The starting design is a 93-residue minibinder that rests its fourth helix against the target, a YbjN domain-containing protein, with further contacts from its third helix and the loop between the two. All structures and binding outcomes here are computed, and none has been measured.

Target sequence: MHPGRAAAPSRRPVSRPRKSDSGLSEEDGERDDGAPIEALEAYFEARGWACERSGEGEIIASAPGSWAQYELRGVWRPDDQVLQFLAFPDIKVAADKRGPIYEAVGLINEQLWIGHFEMWSGSGLIVFRHAVLIDNGEGEGLTLEQAEAIAEAALEECERFYPVFQFVLWGGKTPAEAISAALIDTHGEA

Starting design: SEIERLLKEIVELAKEIREAMKDPSEENRKEIERLVEQIEEKLEKLMEEIGGDEEEWMEFAERVQLKFKDNDRVQLKLMRIFNKVKRERRARQ

Each variant is compared with the parent sequence, meaning the best design so far. Mutations always refer to the binder.

Problem: In helix 4, Arg73 lies against target Ile184, and Met79 against target Gln166 and Phe167. What do R73Y and M79S do together?

Solution: The variant ranks far lower, and the model cannot place it reliably on the target. Serine is probably too small and polar to fill methionine's place, although the tyrosine may share the blame.

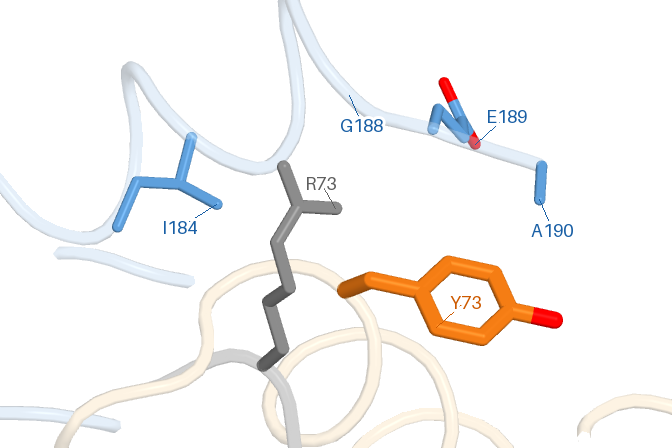
R73Y overlaid on the parent's pose near target Ile184 and Glu189, with the old side chain gray, the new one orange and target residues blue. Dashes in these pictures mark polar contacts in a single prediction; a bond that most other predictions lack is treated as absent in the text.

Problem: Leu76, also in helix 4, touches target Trp67, Phe167 and Asp185. How does L76P fare?

Solution: It is expected to be a much weaker binder, and no dependable bound arrangement emerges. Proline lacks both leucine's reach and the backbone NH that a helix uses for hydrogen bonding, so packing and helix shape may suffer together.

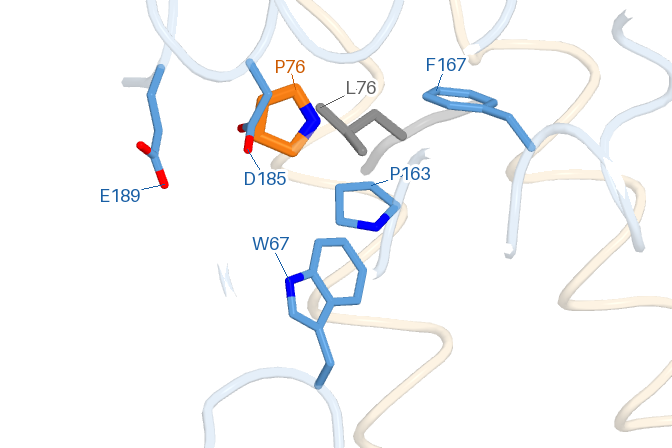
L76P overlaid on the parent's pose, with target Trp67, Phe167 and Asp185.

Problem: Binder Asp72 forms a salt bridge with target Lys173 and sits against Ala181 and Ile184. What follows from D72Y?

Solution: Computed binding goes down. Tyr72 meets target Phe167, Ala181, Ile184 and Asp185, but the salt bridge is gone. The added packing apparently fails to repay the loss of the charge pair.

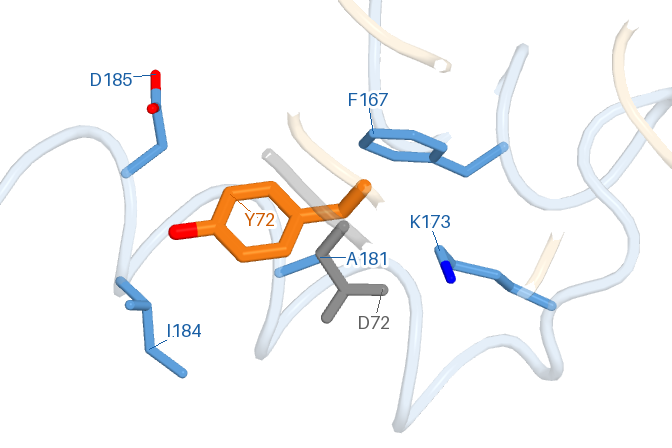
D72Y among target Phe167, Lys173, Ala181, Ile184 and Asp185.

Problem: Return to binder Met79, which rests on target Gln166 and Phe167. What happens with M79H alone?

Solution: The mutation is predicted to be severely damaging, leaving no trustworthy model of the complex. A rigid, polar ring likely fits poorly where a flexible, nonpolar chain lay. This time the effect belongs to position 79 alone.

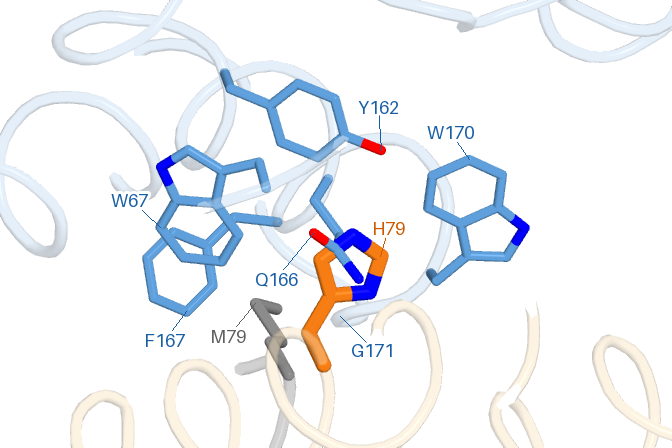
M79H overlaid on the parent's pose, near target Trp67, Gln166 and Phe167.

Problem: Met58 in helix 3 has no lasting contact with the target, while Arg87 in helix 4 leans on target Ala68. Where do M58D and R87M take the design?

Solution: The modelled interaction gets much stronger, and this variant becomes the parent sequence. Met87 covers target Trp67 as well as Ala68, while Asp58 only grazes target Trp170. Binder Ala61, Gln65 and Phe82 also settle against Trp170. Methionine plausibly suits the aromatic surface better than charged arginine does, but neither mutation is tested alone.

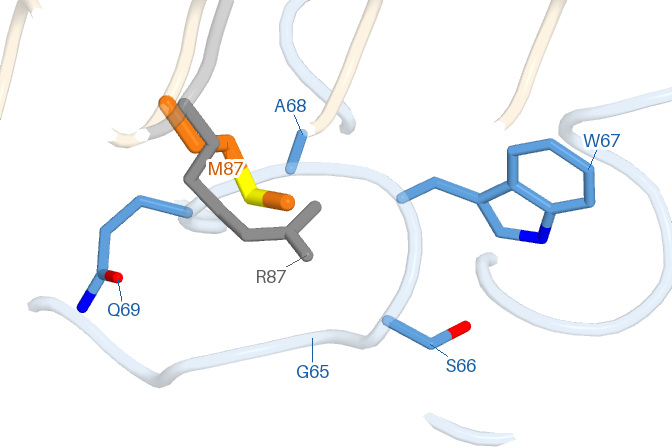
R87M beside target Trp67, Ala68 and Gln69.

Problem: In this parent, binder Arg80 hydrogen-bonds to the side chain and backbone of target Ser66 and lies along Trp67. What is the effect of R80P?

Solution: Computed binding drops sharply. Pro80 still touches Trp67, but the Ser66 bonds disappear and binder Met87 loses its own contact with Trp67. A proline within helix 4 probably disturbs more than its own site.

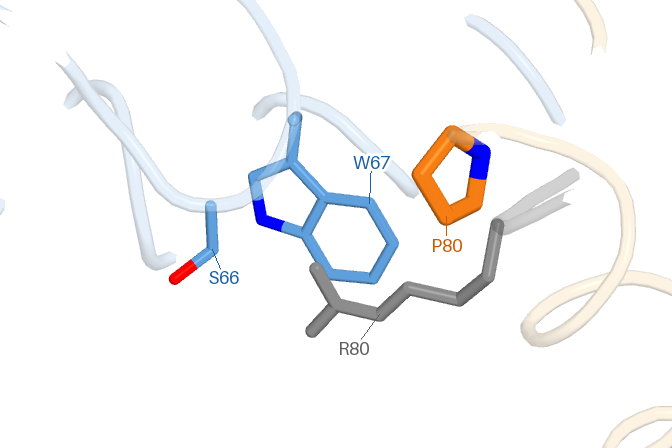
R80P with target Ser66 and Trp67.

Problem: Binder Met79 contacts target Gln166 and Phe167, and its neighbour Arg80 contacts target Ser66 and Trp67. How does the pair M79F and R80K compare?

Solution: It ranks far lower. Phe79 keeps methionine's partners and adds target Trp170, yet binder Ala61 and Gln65 come off that tryptophan, and Gln75 stops packing against target Gly171. Lys80 retains Trp67 without bonding to Ser66. The phenyl ring may crowd helix 3 away, though the two effects cannot be separated here.

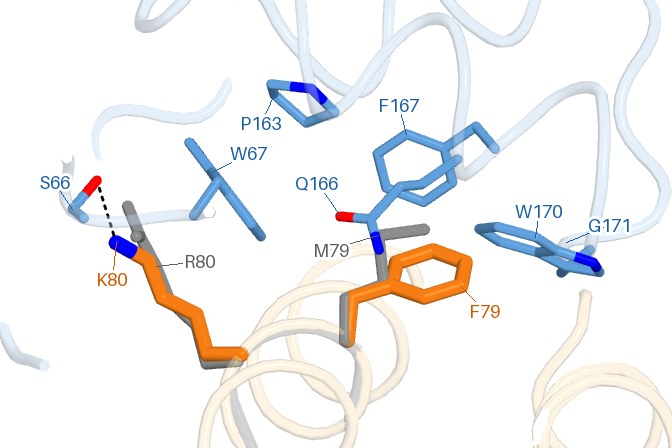
M79F and R80K with target Ser66, Trp67, Gln166, Phe167 and Trp170.

Problem: Consider M79V with M87Q, replacing one methionine on target Gln166 and Phe167 and another on Trp67 and Ala68. Which way does the prediction move?

Solution: The modelled interaction gets weaker. Val79 touches Trp67 and Gln166 but misses Phe167, and Gln87 merely brushes target Ala68 and Gln69. Binder Ala61 and Gln65 lose target Trp170. Short, branched valine and polar glutamine may each cover these aromatic surfaces less well than methionine.

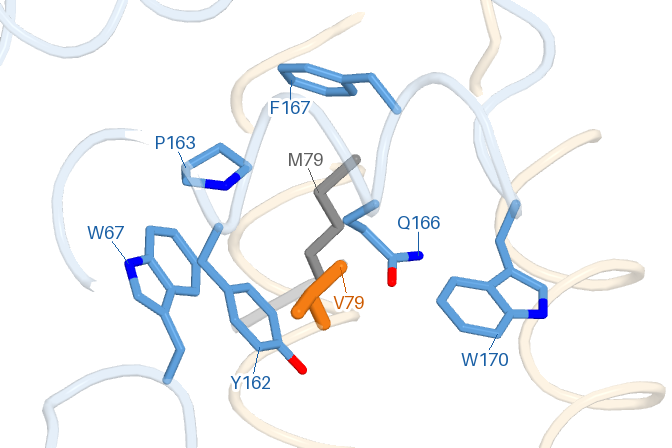
M79V near target Trp67, Gln166 and Phe167.

Problem: Leu66 in helix 3 makes only glancing contact with target Trp170, Gly171 and Gly172. What comes of L66N?

Solution: The variant is expected to be a weaker binder. Asn66 skims the same residues, so the contacts do not explain the result. Asparagine's lower preference for helices is one possible cause.

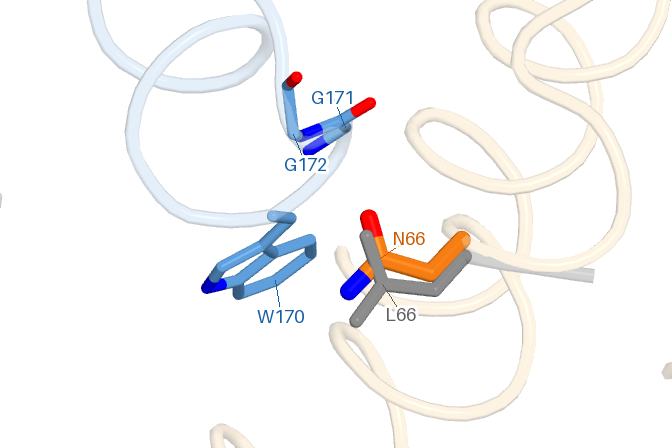
L66N beside target Trp170, Gly171 and Gly172.

Problem: R80K and K86R both preserve positive charge. With Arg80 engaging target Ser66 and Trp67, and Lys86 just reaching target Asp90, what should we expect?

Solution: The pair is predicted to be highly damaging. Lys80 stays on Trp67 but gives up the Ser66 bonds, Arg86 lightly meets target Tyr162 and Trp170, and binder Phe82 leaves Trp170. Side-chain shape and hydrogen-bond geometry seem to matter beyond charge, at one or both positions.

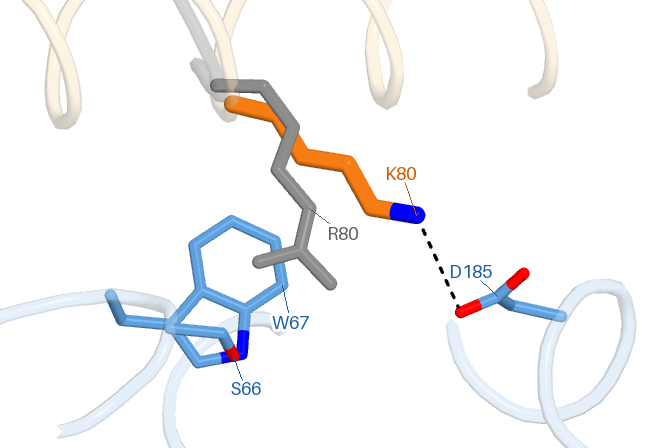
R80K with target Ser66, Trp67 and Asp185.

Problem: Glu62 in helix 3 forms a salt bridge with target Lys97 and rests on Trp170, while binder Arg80 holds target Ser66 and Trp67. What do E62F and R80I yield?

Solution: The variant ranks far lower, with no reliable placement on the target. Neither nonpolar replacement can make the polar bonds of the original residue, which is a likely cause, though each one's share is unknown.

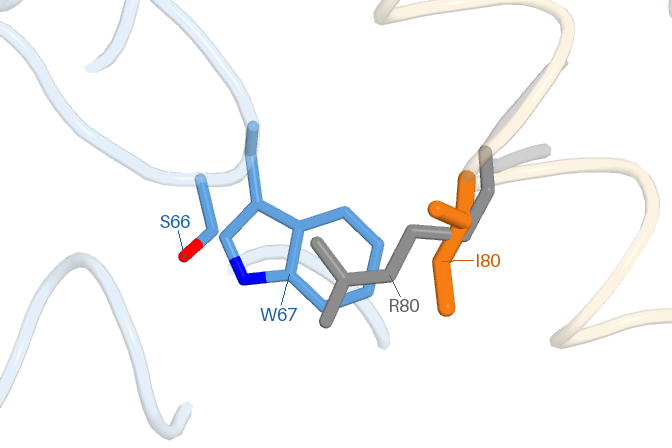
R80I overlaid on the parent's pose, next to target Ser66 and Trp67.

Problem: Binder Asp58 is at the edge of target Trp170, and binder Asp72 pairs with target Lys173 while touching Ala181. How do D58E and D72L turn out?

Solution: Computed binding goes down steeply. Glu58 now lies against Trp170, and Leu72 against target Phe167, Lys173 and Ala181, without a salt bridge. Binder Gln75, Leu76 and Phe82 each lose some packing. Read alongside D72Y, this suggests that position 72 is valuable for its negative charge, although D58E may contribute.

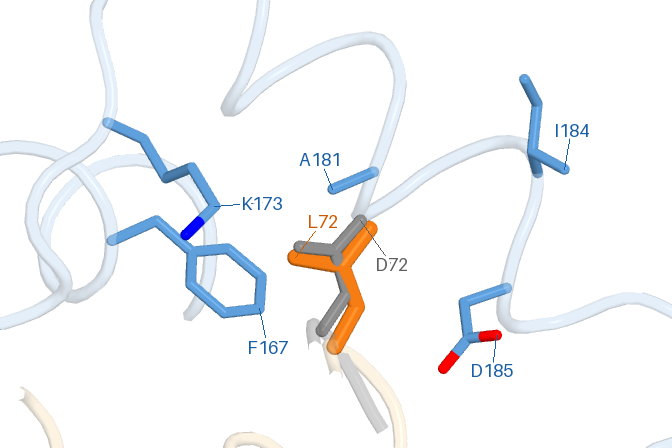
D72L among target Phe167, Lys173 and Ala181.

Problem: M79F and R80Y put adjacent aromatic rings in helix 4, where Met79 meets target Gln166 and Phe167 and Arg80 meets target Ser66 and Trp67. What is the result?

Solution: The variant ranks lower. Phe79 again reaches target Trp170, while binder Ala61, Gln65 and Phe82 lose it, consistent with crowding. Tyr80 lies on Trp67 with no bond to Ser66. The setback is smaller than for M79F with R80K, so beside Phe79, tyrosine appears to suit position 80 better than lysine.

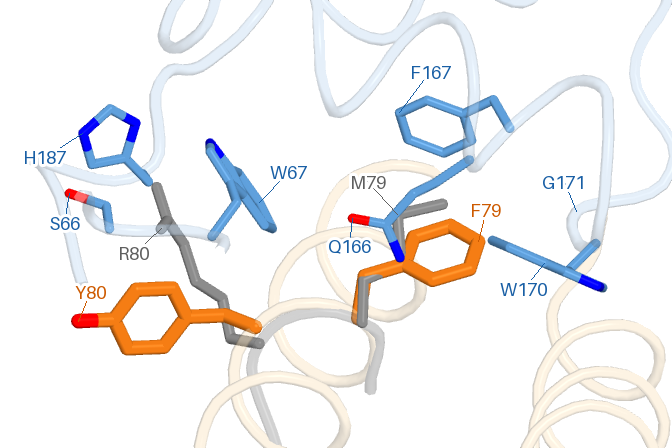
M79F and R80Y with target Ser66, Trp67, Phe167 and Trp170.

Problem: Gln65 in helix 3 sits against target Trp170. What does Q65L do?

Solution: It is predicted to be advantageous, and it joins M58D and R87M in the parent sequence. Leu65 contacts both Trp170 and target Gly171. Binder Asn83 exchanges its hydrogen bond to the backbone of target Trp67 for packing against Trp67, Tyr162 and Trp170. Leucine probably offers the indole ring a better nonpolar partner than glutamine does.

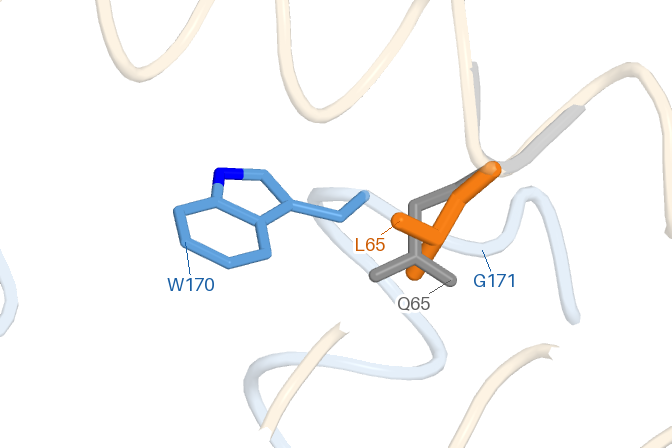
Q65L beside target Trp170 and Gly171.

Problem: Binder Arg80 still bonds to target Ser66 and lies on Trp67, and binder Arg90, late in helix 4, forms a salt bridge with target Asp90. What about R80H with R90Y?

Solution: The pair is predicted to be tolerated, ranking about level, and the parent sequence stays. His80 keeps only Trp67, and Tyr90 has no persistent partner. Binder Met79 gains target Trp170, while Asp58 and Asn83 shed contacts. The contacts do not explain why these losses cost so little, but neither the Ser66 bond nor this salt bridge seems essential in this background.

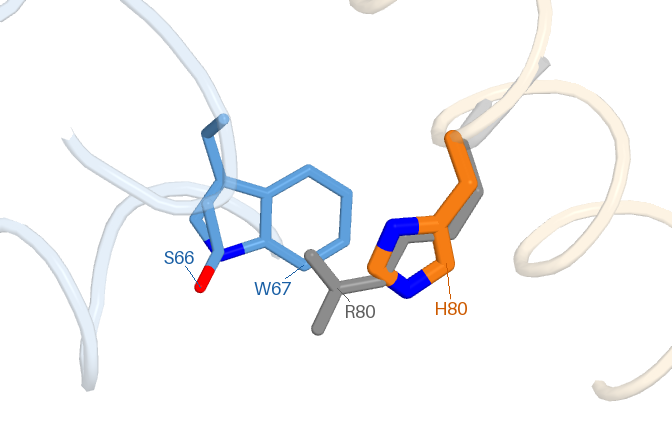
R80H with target Ser66 and Trp67.

Problem: Leu65 in helix 3 and Phe82 in helix 4 both press on target Trp170. How does the design respond to L65S and F82Y?

Solution: The modelled interaction gets much weaker. Ser65 still touches Trp170 and hydrogen-bonds to its backbone, but Tyr82 makes no stable contact, and binder Asp58 and Asn83 also lose that tryptophan. The new bond apparently cannot replace the nonpolar cover, though either mutation could dominate.

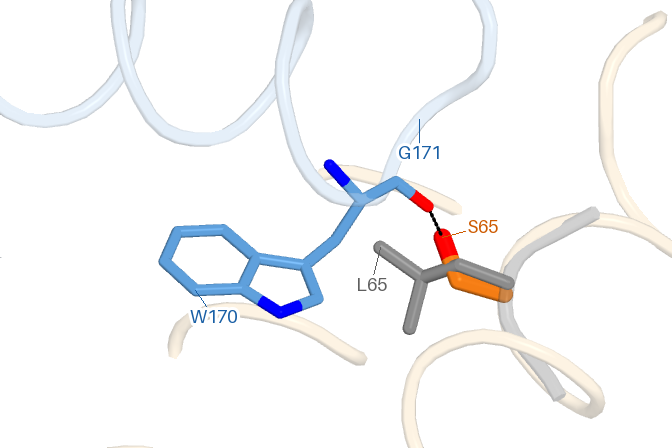
L65S next to target Trp170 and Gly171.

The best design overall carries M58D, Q65L and R87M. It ranks far higher than the start, and its interface is predicted with confidence.

Final design: SEIERLLKEIVELAKEIREAMKDPSEENRKEIERLVEQIEEKLEKLMEEIGGDEEEWDEFAERVLLKFKDNDRVQLKLMRIFNKVKMERRARQ

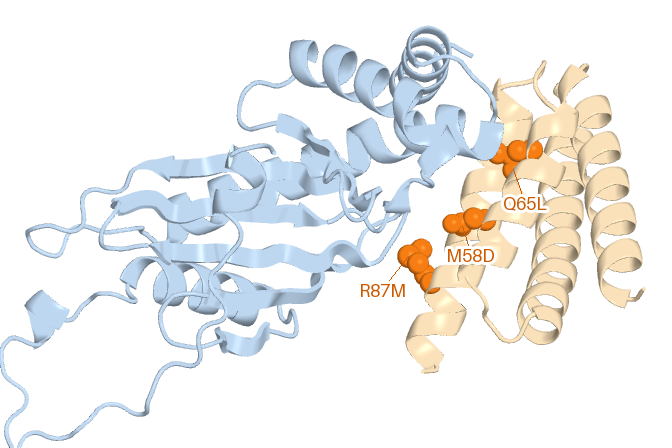
The whole final complex, with the target pale blue, the binder pale orange and the side chains changed by M58D, Q65L and R87M as orange spheres.

Against this target, the predictions favor nonpolar cover for its aromatic residues Trp67, Phe167 and Trp170. Binder helix 4 supplies Leu76 and Met79 for Trp67 and Phe167, Met87 for Trp67 and Ala68, and Phe82 for Trp170. Helix 3 surrounds Trp170 with Asp58, Ala61, Glu62 and Leu65. Single mutations support leucine at 65, 66 and 76 and methionine at 79, whereas the evidence for 58, 62, 82 and 87 comes from pairs.

Around this core, the predictions favor aspartate at binder position 72, opposite target Lys173. The best model also pairs binder Glu62 with target Lys97 and keeps hydrogen bonds from binder Gln75 and Asn83, two positions never varied. Arginine is the safest choice at 80, although histidine is tolerated alongside R90Y. The predictions argue against proline in helix 4, small, polar or aromatic replacements at 79, trading the charge at 72 for bulk, and making positions 65 and 82 more polar together.